# Substitutions in a nanobody designed against a bacterial DUF1844 protein

The starting design was a 114-residue nanobody (VHH), modelled against a bacterial DUF1844 domain-containing protein. Residues are numbered sequentially along each chain, not by an antibody scheme.

Target: MKKDSRPFDSAQGRPEAGDPRPKEPKLPPVDFTTFILSLASSVQVHLGLIANPATGKPEKNLELAKQTIDLLGLMEEKTKGNLTSDEGQILQHILHDLRIQFVEAKQ

Starting nanobody: QVQLQESGGGLVQAGGSLRLSCAASGSFHSDNPMGWYRQAPGKQREFVAISFMTVKFEAGSVKGRFTISRDNAKNTVYLQMNSLEPEDTAVYYCNVRENGEKYWGQGTQVTVSA

Modelled complex:
């Protein structure tokens, strides 16, 4: 559909095996649920529950994990009364689970 | 457009297990969120589980008993339901988010008898 301002194959259409550039990812449409799930993924990386994409290894950064959890909590407060029922339920469950995981990761 | 086809519901005795499946077809990004919700008679629809990339969340009321899993090659999400209780009786709906829209399956009835 997009007329080629940067076609998918510009970096990958080459036969040369030595080009390390990854394919440009297809960006999903932005919506609130997808956004908070992306932040939750980042928290789990910083808790060491998911491998760090840059190193391929689990690495803890509890300060960043806490900061991102607090950001999600701020978003819950600032969006109070303005979320659909689905969005609110998912955010509530995400925050609940991440806070438990954070406490467990401190031990 | 995204079309969802659910299967796996039915009648089961308390303590039993069921596995729900939901296949998505049409224009669909394999890494978009897919999940399960349920609605018991006279109650609001409630979140059960969601899968996005490597992230999975199950609602506290089903954690440890229900497990969401995903096969991106088949664009299919599963809900393994173990240790079923009568309060799990509900219509279970598959959900996927694509292009800023929410798509719902038709729902599949799960009935757990005492």
């Amino acid at each position: 559909m997009k007329k080629d301002s940067r076609p998918f194959d510009s970096a990958q259409g080459r036969p040369e095996a030595g080009d390390p550039r990854p394919k440009e990812p297809k960006l999903p449409p932005v919506d609130f649920t997808t956004f908070i799930l992306s932040l939750a993924s980042s928290v789990q990386v910083h808790l060491g529950l998911i491998a760090n994409p840059a190193t391929g290894k689990p690495e803890k950064n509890l300060e960043l994990a806490k900061q991102t959890i607090d950001l999600l909590g701020l978003m819950e407060e600032k969006t109070k009364g303005n979320l659909t029922s689905d969005e609110g339920q998912i955010l509530q469950h995400i925050l609940h689970d991440l806070r438990i995981q954070f406490v467990e990761a401190k031990q | 457009q995204v079309q969802l086809q659910e299967s796996g519901g039915g009648l089961v005795q308390a303590g039993g297990s069921l596995r729900l499946s939901c296949a998505a077809s049409g224009s669909f990004h394999s890494d978009n969120p897919m999940g399960w919700y349920r609605q018991a008679p006279g109650k609001q629809r409630e979140f059960v589980a969601i899968s996005f990339m490597t992230v999975k969340f199950e609602a506290g009321s089903v954690k440890g008993r229900f497990t969401i899993s995903r096969d991106n090659a088949k664009n299919t999400v599963y809900l393994q339901m173990n240790s079923l209780e009568p309060e799990d009786t509900a219509v279970y709906y598959c959900n996927v988010r694509e292009n800023g829209e929410k798509y719902w399956g038709q729902g599949t009835q799960v009935t757990v008898s005492a």

The nanobody lay across two helical stretches of the target. On the first, P33 from CDR1 and I50, F52 and V55 from CDR2 covered the surface around target T34, L37, S38 and S41. On the second, framework residues Y37, R45 and F47 met target D86, Q89, I90 and H93. Binder F57 reached both stretches, while binder K63 and K102 formed salt bridges with target D97 and D86, respectively. All structures and binding effects described here come from computation, not measurement.

## 1. V55I and K102E

Together, V55I in CDR2 and K102E in CDR3 left predicted affinity about the same. The longer I55 kept valine's contact with target S41 and also reached L37. E102, however, replaced the salt bridge to target D86 with a close approach of like charges. A packing gain may have offset an electrostatic cost, but the two were not separated. Neither was kept.

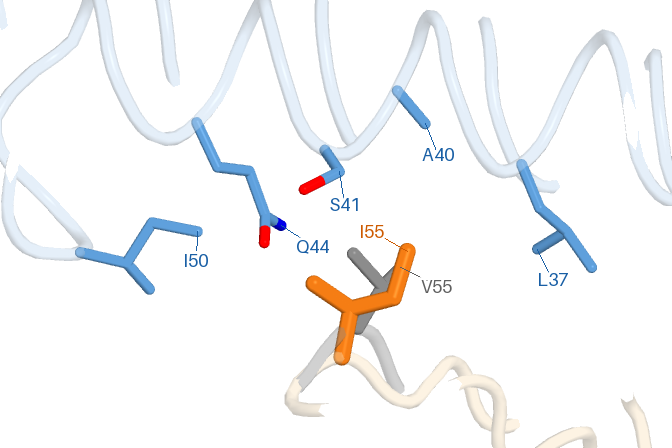
V55I near target L37, A40 and S41, with the old side chain gray, the new one orange and target residues blue, as in all the close-ups. Throughout, dashed lines are the polar contacts of just the one model drawn; the text goes by what most predictions agree on, which may be fewer bonds.

## 2. M53Q

With M53Q in CDR2, predicted affinity rose. Neither methionine nor the more polar glutamine touched the target consistently, so the contacts did not explain the gain. This became the best design so far.

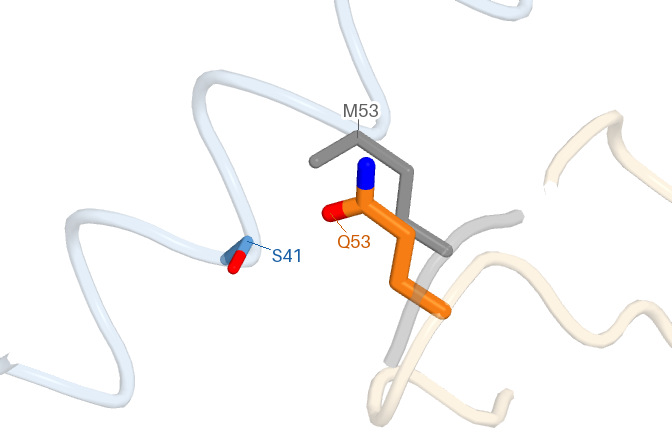
M53Q beside target S41.

## 3. I50L

The CDR2 substitution I50L was expected to give a weaker binder. Leucine kept isoleucine's packing on target L37 and added I90, and binder Q53 gained a hydrogen bond to target S41. Binder F57, though, lost its contact with target L98. Moving the side-chain branch may have disturbed the neighbouring packing more than the new contacts repaid. I50 stayed.

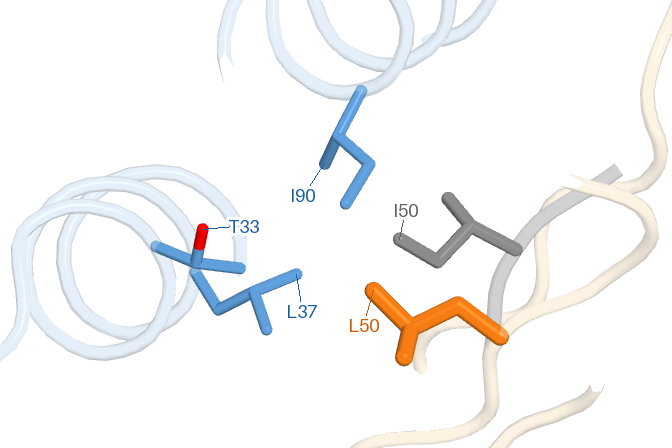
I50L with target T33, L37 and I90.

## 4. E58Y and G100H

Pairing E58Y in CDR2 with G100H in CDR3 made no appreciable difference to predicted affinity. E58 had only grazed target D97, and tyrosine was similarly peripheral to H93 and D97. Where glycine had brushed target D31, histidine packed on V30 and hydrogen-bonded to its backbone. This added contact with a target loop brought no net benefit, and the pair was dropped.

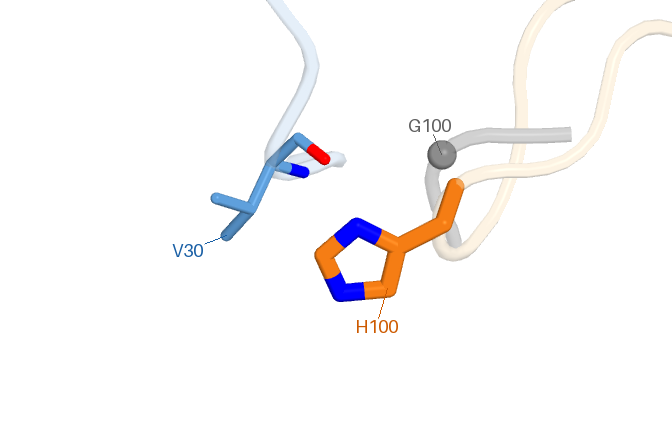
G100H near target V30, with the old binder laid onto the new pose.

## 5. F52V

Predicted affinity fell with F52V in CDR2. The phenylalanine ring had spread over target T34, L37 and S38, about a turn of helix, whereas valine reached only L37. The smaller side chain probably left too much of that surface uncovered, and F52 was retained.

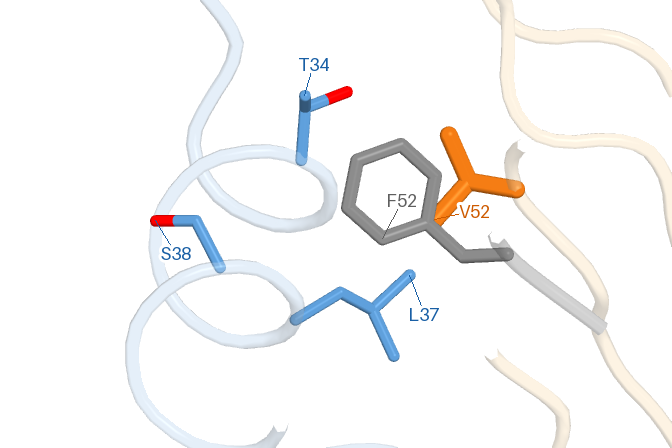
F52V against target T34, L37 and S38.

## 6. R97H

R97H, in CDR3, produced a design expected to be a stronger binder. In the best design so far, arginine had packed on target T33 and formed salt bridges with D31 and D86. Histidine gave up those bridges but stayed on T33, packing against D31 and hydrogen-bonding to it.

Nearby, binder Y37 lost a hydrogen bond to target D86, while binder K102 gained a hydrogen bond to target T84 and a salt bridge to E87. The compact ring may have suited the site better and allowed the lysine to engage the start of the second helical stretch more fully. H97 was carried forward with Q53.

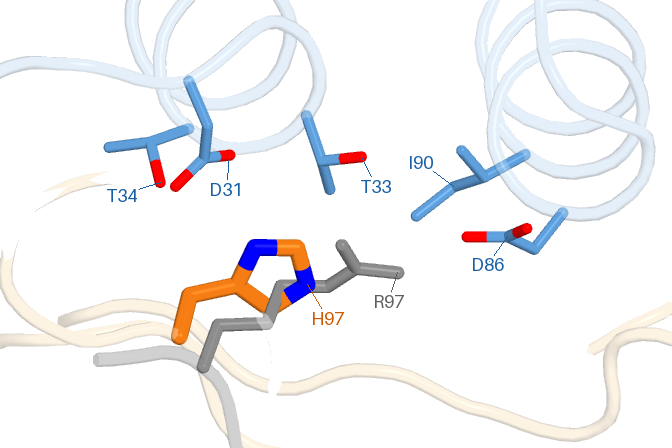
R97H among target D31, T33, T34 and D86.

## 7. P33V and H97T

Combining P33V in CDR1 with H97T in CDR3 lowered predicted affinity. Valine preserved proline's contacts with target T34 and L37, but threonine only skimmed D31 and T34, without histidine's hydrogen bond or packing. Binder K102 lost its bonds to target T84, D86 and E87, although binder R45 picked up a salt bridge to D86. The visible losses lay in CDR3, yet removing the proline could also have mattered. Both were discarded.

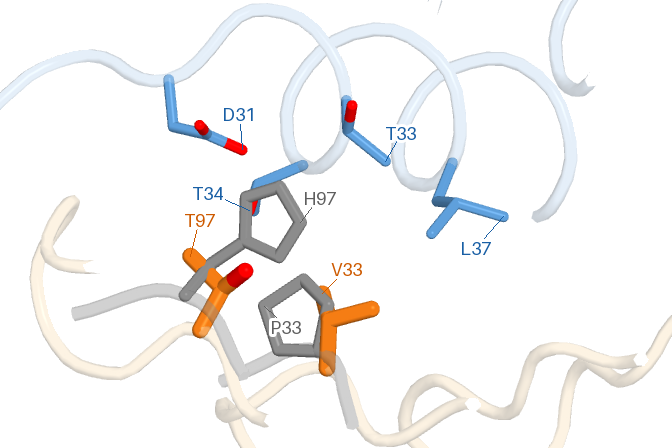
H97T and P33V with target D31, T33, T34 and L37.

## 8. F52L

The design carrying F52L was expected to be a weaker binder. Like valine before it, leucine held on to target L37 but missed T34 and S38. Hydrophobicity alone seemed insufficient here, with the site favoring the breadth of the aromatic ring. F52 again remained.

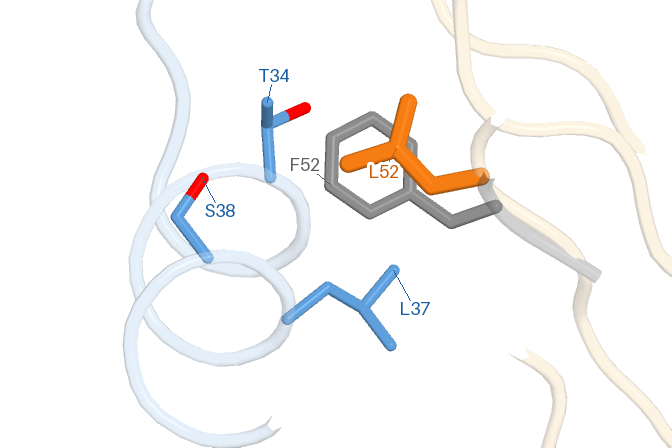
F52L against target T34, L37 and S38.

## 9. F57R

Predicted affinity fell sharply with F57R in CDR2. Phenylalanine had packed on target L37 and A40 in one helical stretch and I94, D97 and L98 in the other. The arginine design could not be placed reliably, so its contacts could not be read. A charged group was presumably a poor match for this largely nonpolar patch, despite the nearby D97, and the substitution was rejected.

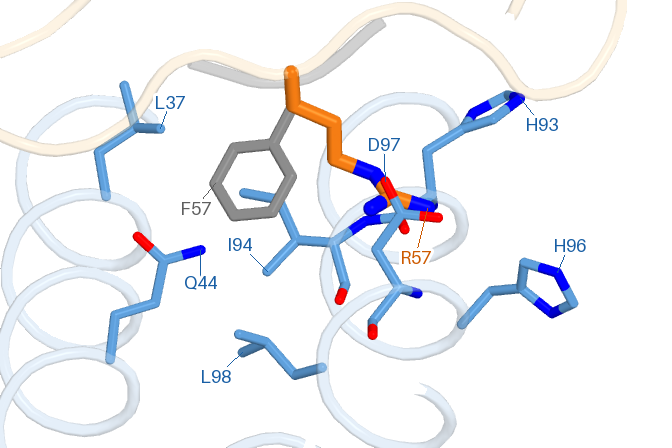
F57R near target L37, I94, D97 and L98, with the variant laid onto the earlier design's pose.

## 10. F57N

F57N gave what was expected to be a much weaker binder. Asparagine hydrogen-bonded to target D97 and packed on H93 and I94, but lost the ring's contacts with L37, A40 and L98. The pose shifted: neighbouring CDR2 residues found new contacts, while binder K102 let go of target T84 and E87. Both polar replacements thus pointed to a need for a large nonpolar side chain spanning the two helical stretches. F57 was kept.

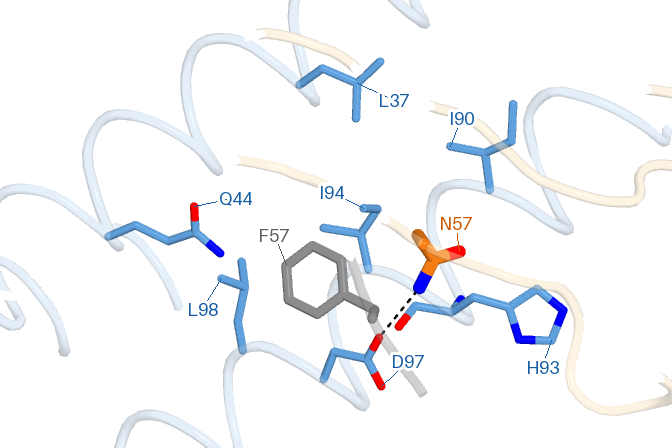
F57N with target L37, H93, I94, D97 and L98.

## 11. V55L and H97R

With V55L and the reversion H97R, predicted affinity dropped steeply. Leucine traded valine's contact with target S41 for L37, A40 and Q44. Arginine restored its salt bridges to target D31 and D86, and binder K102 lost target T84 and E87, reversing what it had gained in design 6. That earlier comparison suggested the arginine contributed to the fall, but leucine's share was unknown. Neither was carried forward.

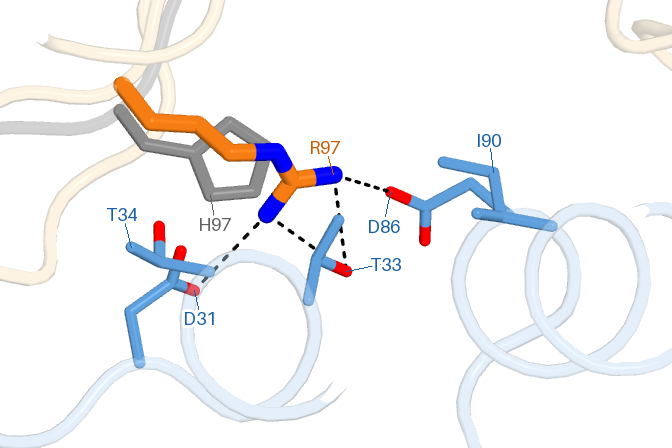
H97R among target D31, T33, T34 and D86.

## 12. K102R

K102R in CDR3 reduced predicted affinity. Lysine had hydrogen-bonded to target T84, formed salt bridges with D86 and E87, and packed on E87. Arginine kept only the D86 bridge, and the pose shifted. Since the charge was unchanged, the broad guanidinium group probably fitted this arrangement less well than lysine's small amino group. K102 stayed.

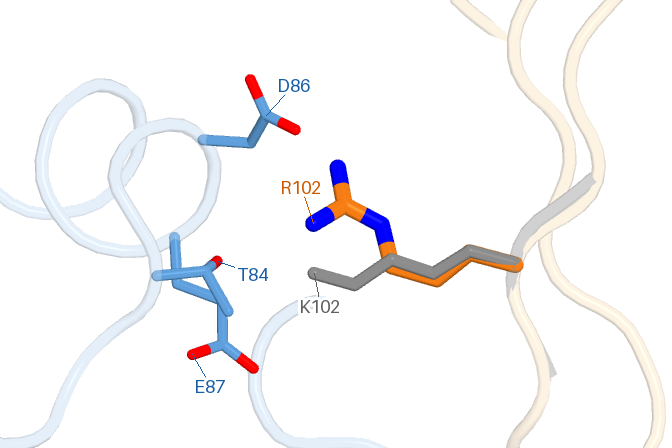
K102R beside target T84, D86 and E87.

## 13. G100S

Predicted affinity held roughly steady with G100S. In the best design so far, glycine made a backbone-to-backbone hydrogen bond with target P29. Serine instead packed on V30 and bonded to its backbone. Binder H29, N32 and R45 gained contacts with target K26, P29 and D86, respectively, while binder K102 lost target T84 and D86. The exchanges apparently balanced, and serine was not adopted.

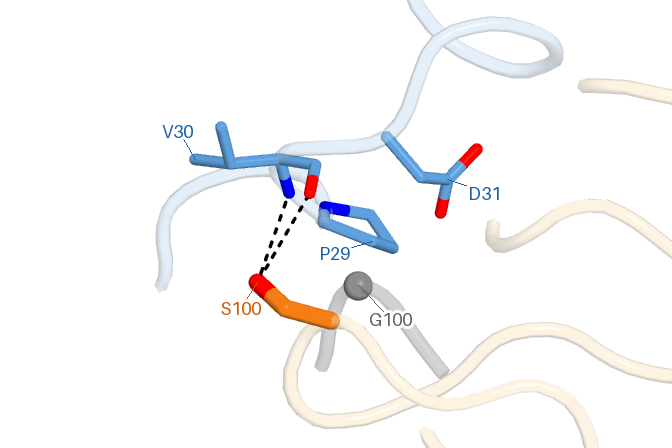
G100S along target P29, V30 and D31.

## 14. G100Y

G100Y was expected to make the nanobody a weaker binder. Tyrosine packed on target V30 but lost glycine's hydrogen bond to P29, without the replacement bond that serine and histidine had made to the V30 backbone. Binder N32 and R45 gained the same contacts as with serine, while K102 lost target T84 and E87. A hydrogen bond to this loop may have mattered more than added bulk. G100 remained.

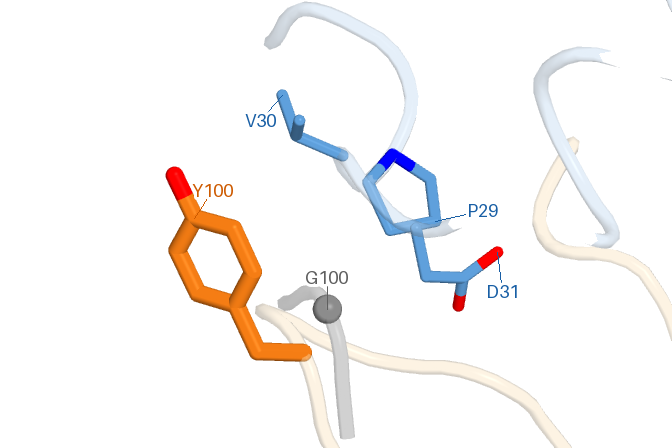
G100Y along target P29, V30 and D31.

## 15. V55I and E58Y

Predicted affinity rose when V55I and E58Y were combined. Isoleucine kept target S41 and extended the packing to L37 and A40. Tyrosine, like glutamate, hardly touched target D97, though it removed a negative charge from that aspartate's vicinity. Either effect could have helped. Each substitution had previously appeared only in a pair with no net effect, so neither could be credited alone. Both entered the best design so far.

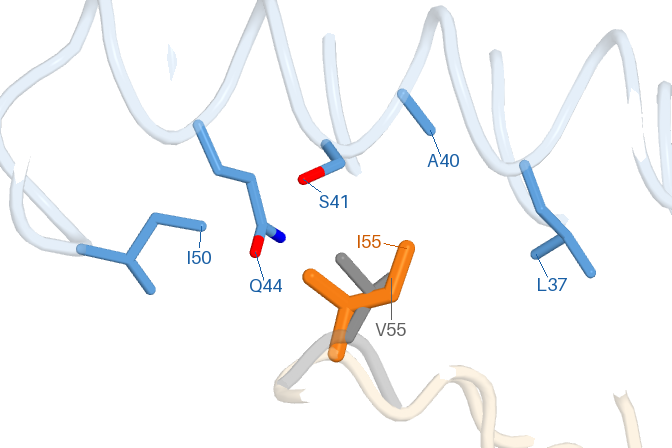
V55I near target L37, A40, S41 and Q44.

## 16. E98I

E98I in CDR3 left predicted affinity essentially unchanged. Neither residue made a persistent contact with the target, which probably explained why so large a chemical change had so little effect. Binder I55 lost its contact with target L37 without evident cost. The substitution was not kept.

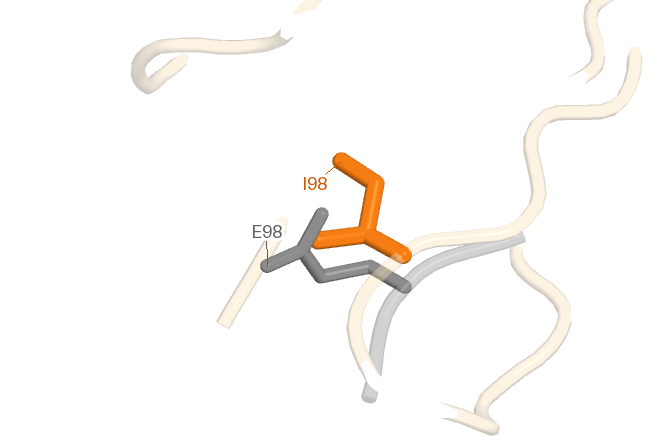
E98I, with no target residue close enough to be drawn.

## 17. S30D

With S30D in CDR1, the design was expected to bind about as well as the best design so far. Both serine and aspartate lacked steady target contacts, so the added charge had no apparent partner. Binder I55 again slipped off target L37, suggesting that this contact was marginal. S30 was retained.

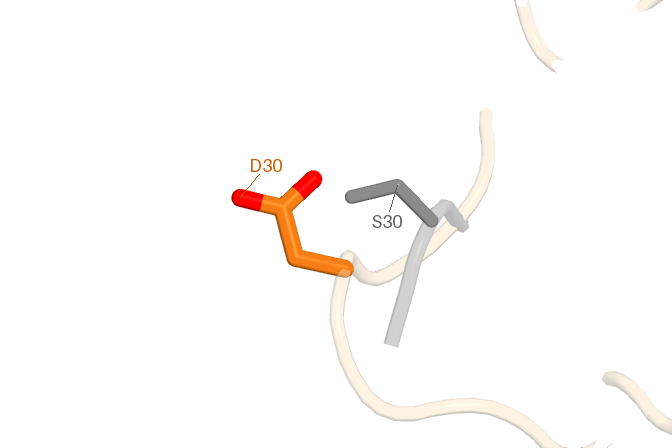
S30D, with no target residue near enough to be shown.

## The final design and what the target wants

The best design overall was design 15, carrying M53Q, V55I, E58Y and R97H. It was expected to be a much stronger binder than the starting nanobody, although its interface was predicted with only moderate confidence.

Final nanobody: QVQLQESGGGLVQAGGSLRLSCAASGSFHSDNPMGWYRQAPGKQREFVAISFQTIKFYAGSVKGRFTISRDNAKNTVYLQMNSLEPEDTAVYYCNVHENGEKYWGQGTQVTVSA

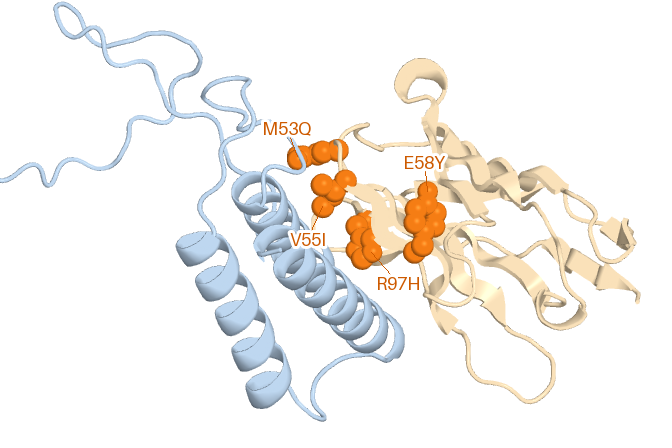
The final complex, with the target pale blue, the binder pale orange and the side chains that differ from the start as orange spheres.

The predictions favored a nonpolar centre around target L37. Binder F57 spanned from there to target I94 and L98, and binder F52 covered target T34 to S38, with both positions doing best as phenylalanine among the residues tried. Isoleucine was preferred to leucine at binder position 50. I55 with Y58 was favored as a pair, and Q53 helped for reasons the contacts did not reveal. Framework Y37, R45, F47 and K63 supported the interface along the second helical stretch but were never varied.

At the acidic edge, the predictions favored fit over charge alone: binder H97 against target D31 and T33, and binder K102 reaching target T84, D86 and E87. Position 100 tolerated residues that hydrogen-bonded to the target loop's backbone, while the substitutions at 30 and 98 made little difference. The changes to avoid, on these predictions, were polar or charged residues at 57 above all, followed by smaller aliphatic ones at 52, arginine at 97 or 102, and tyrosine at 100.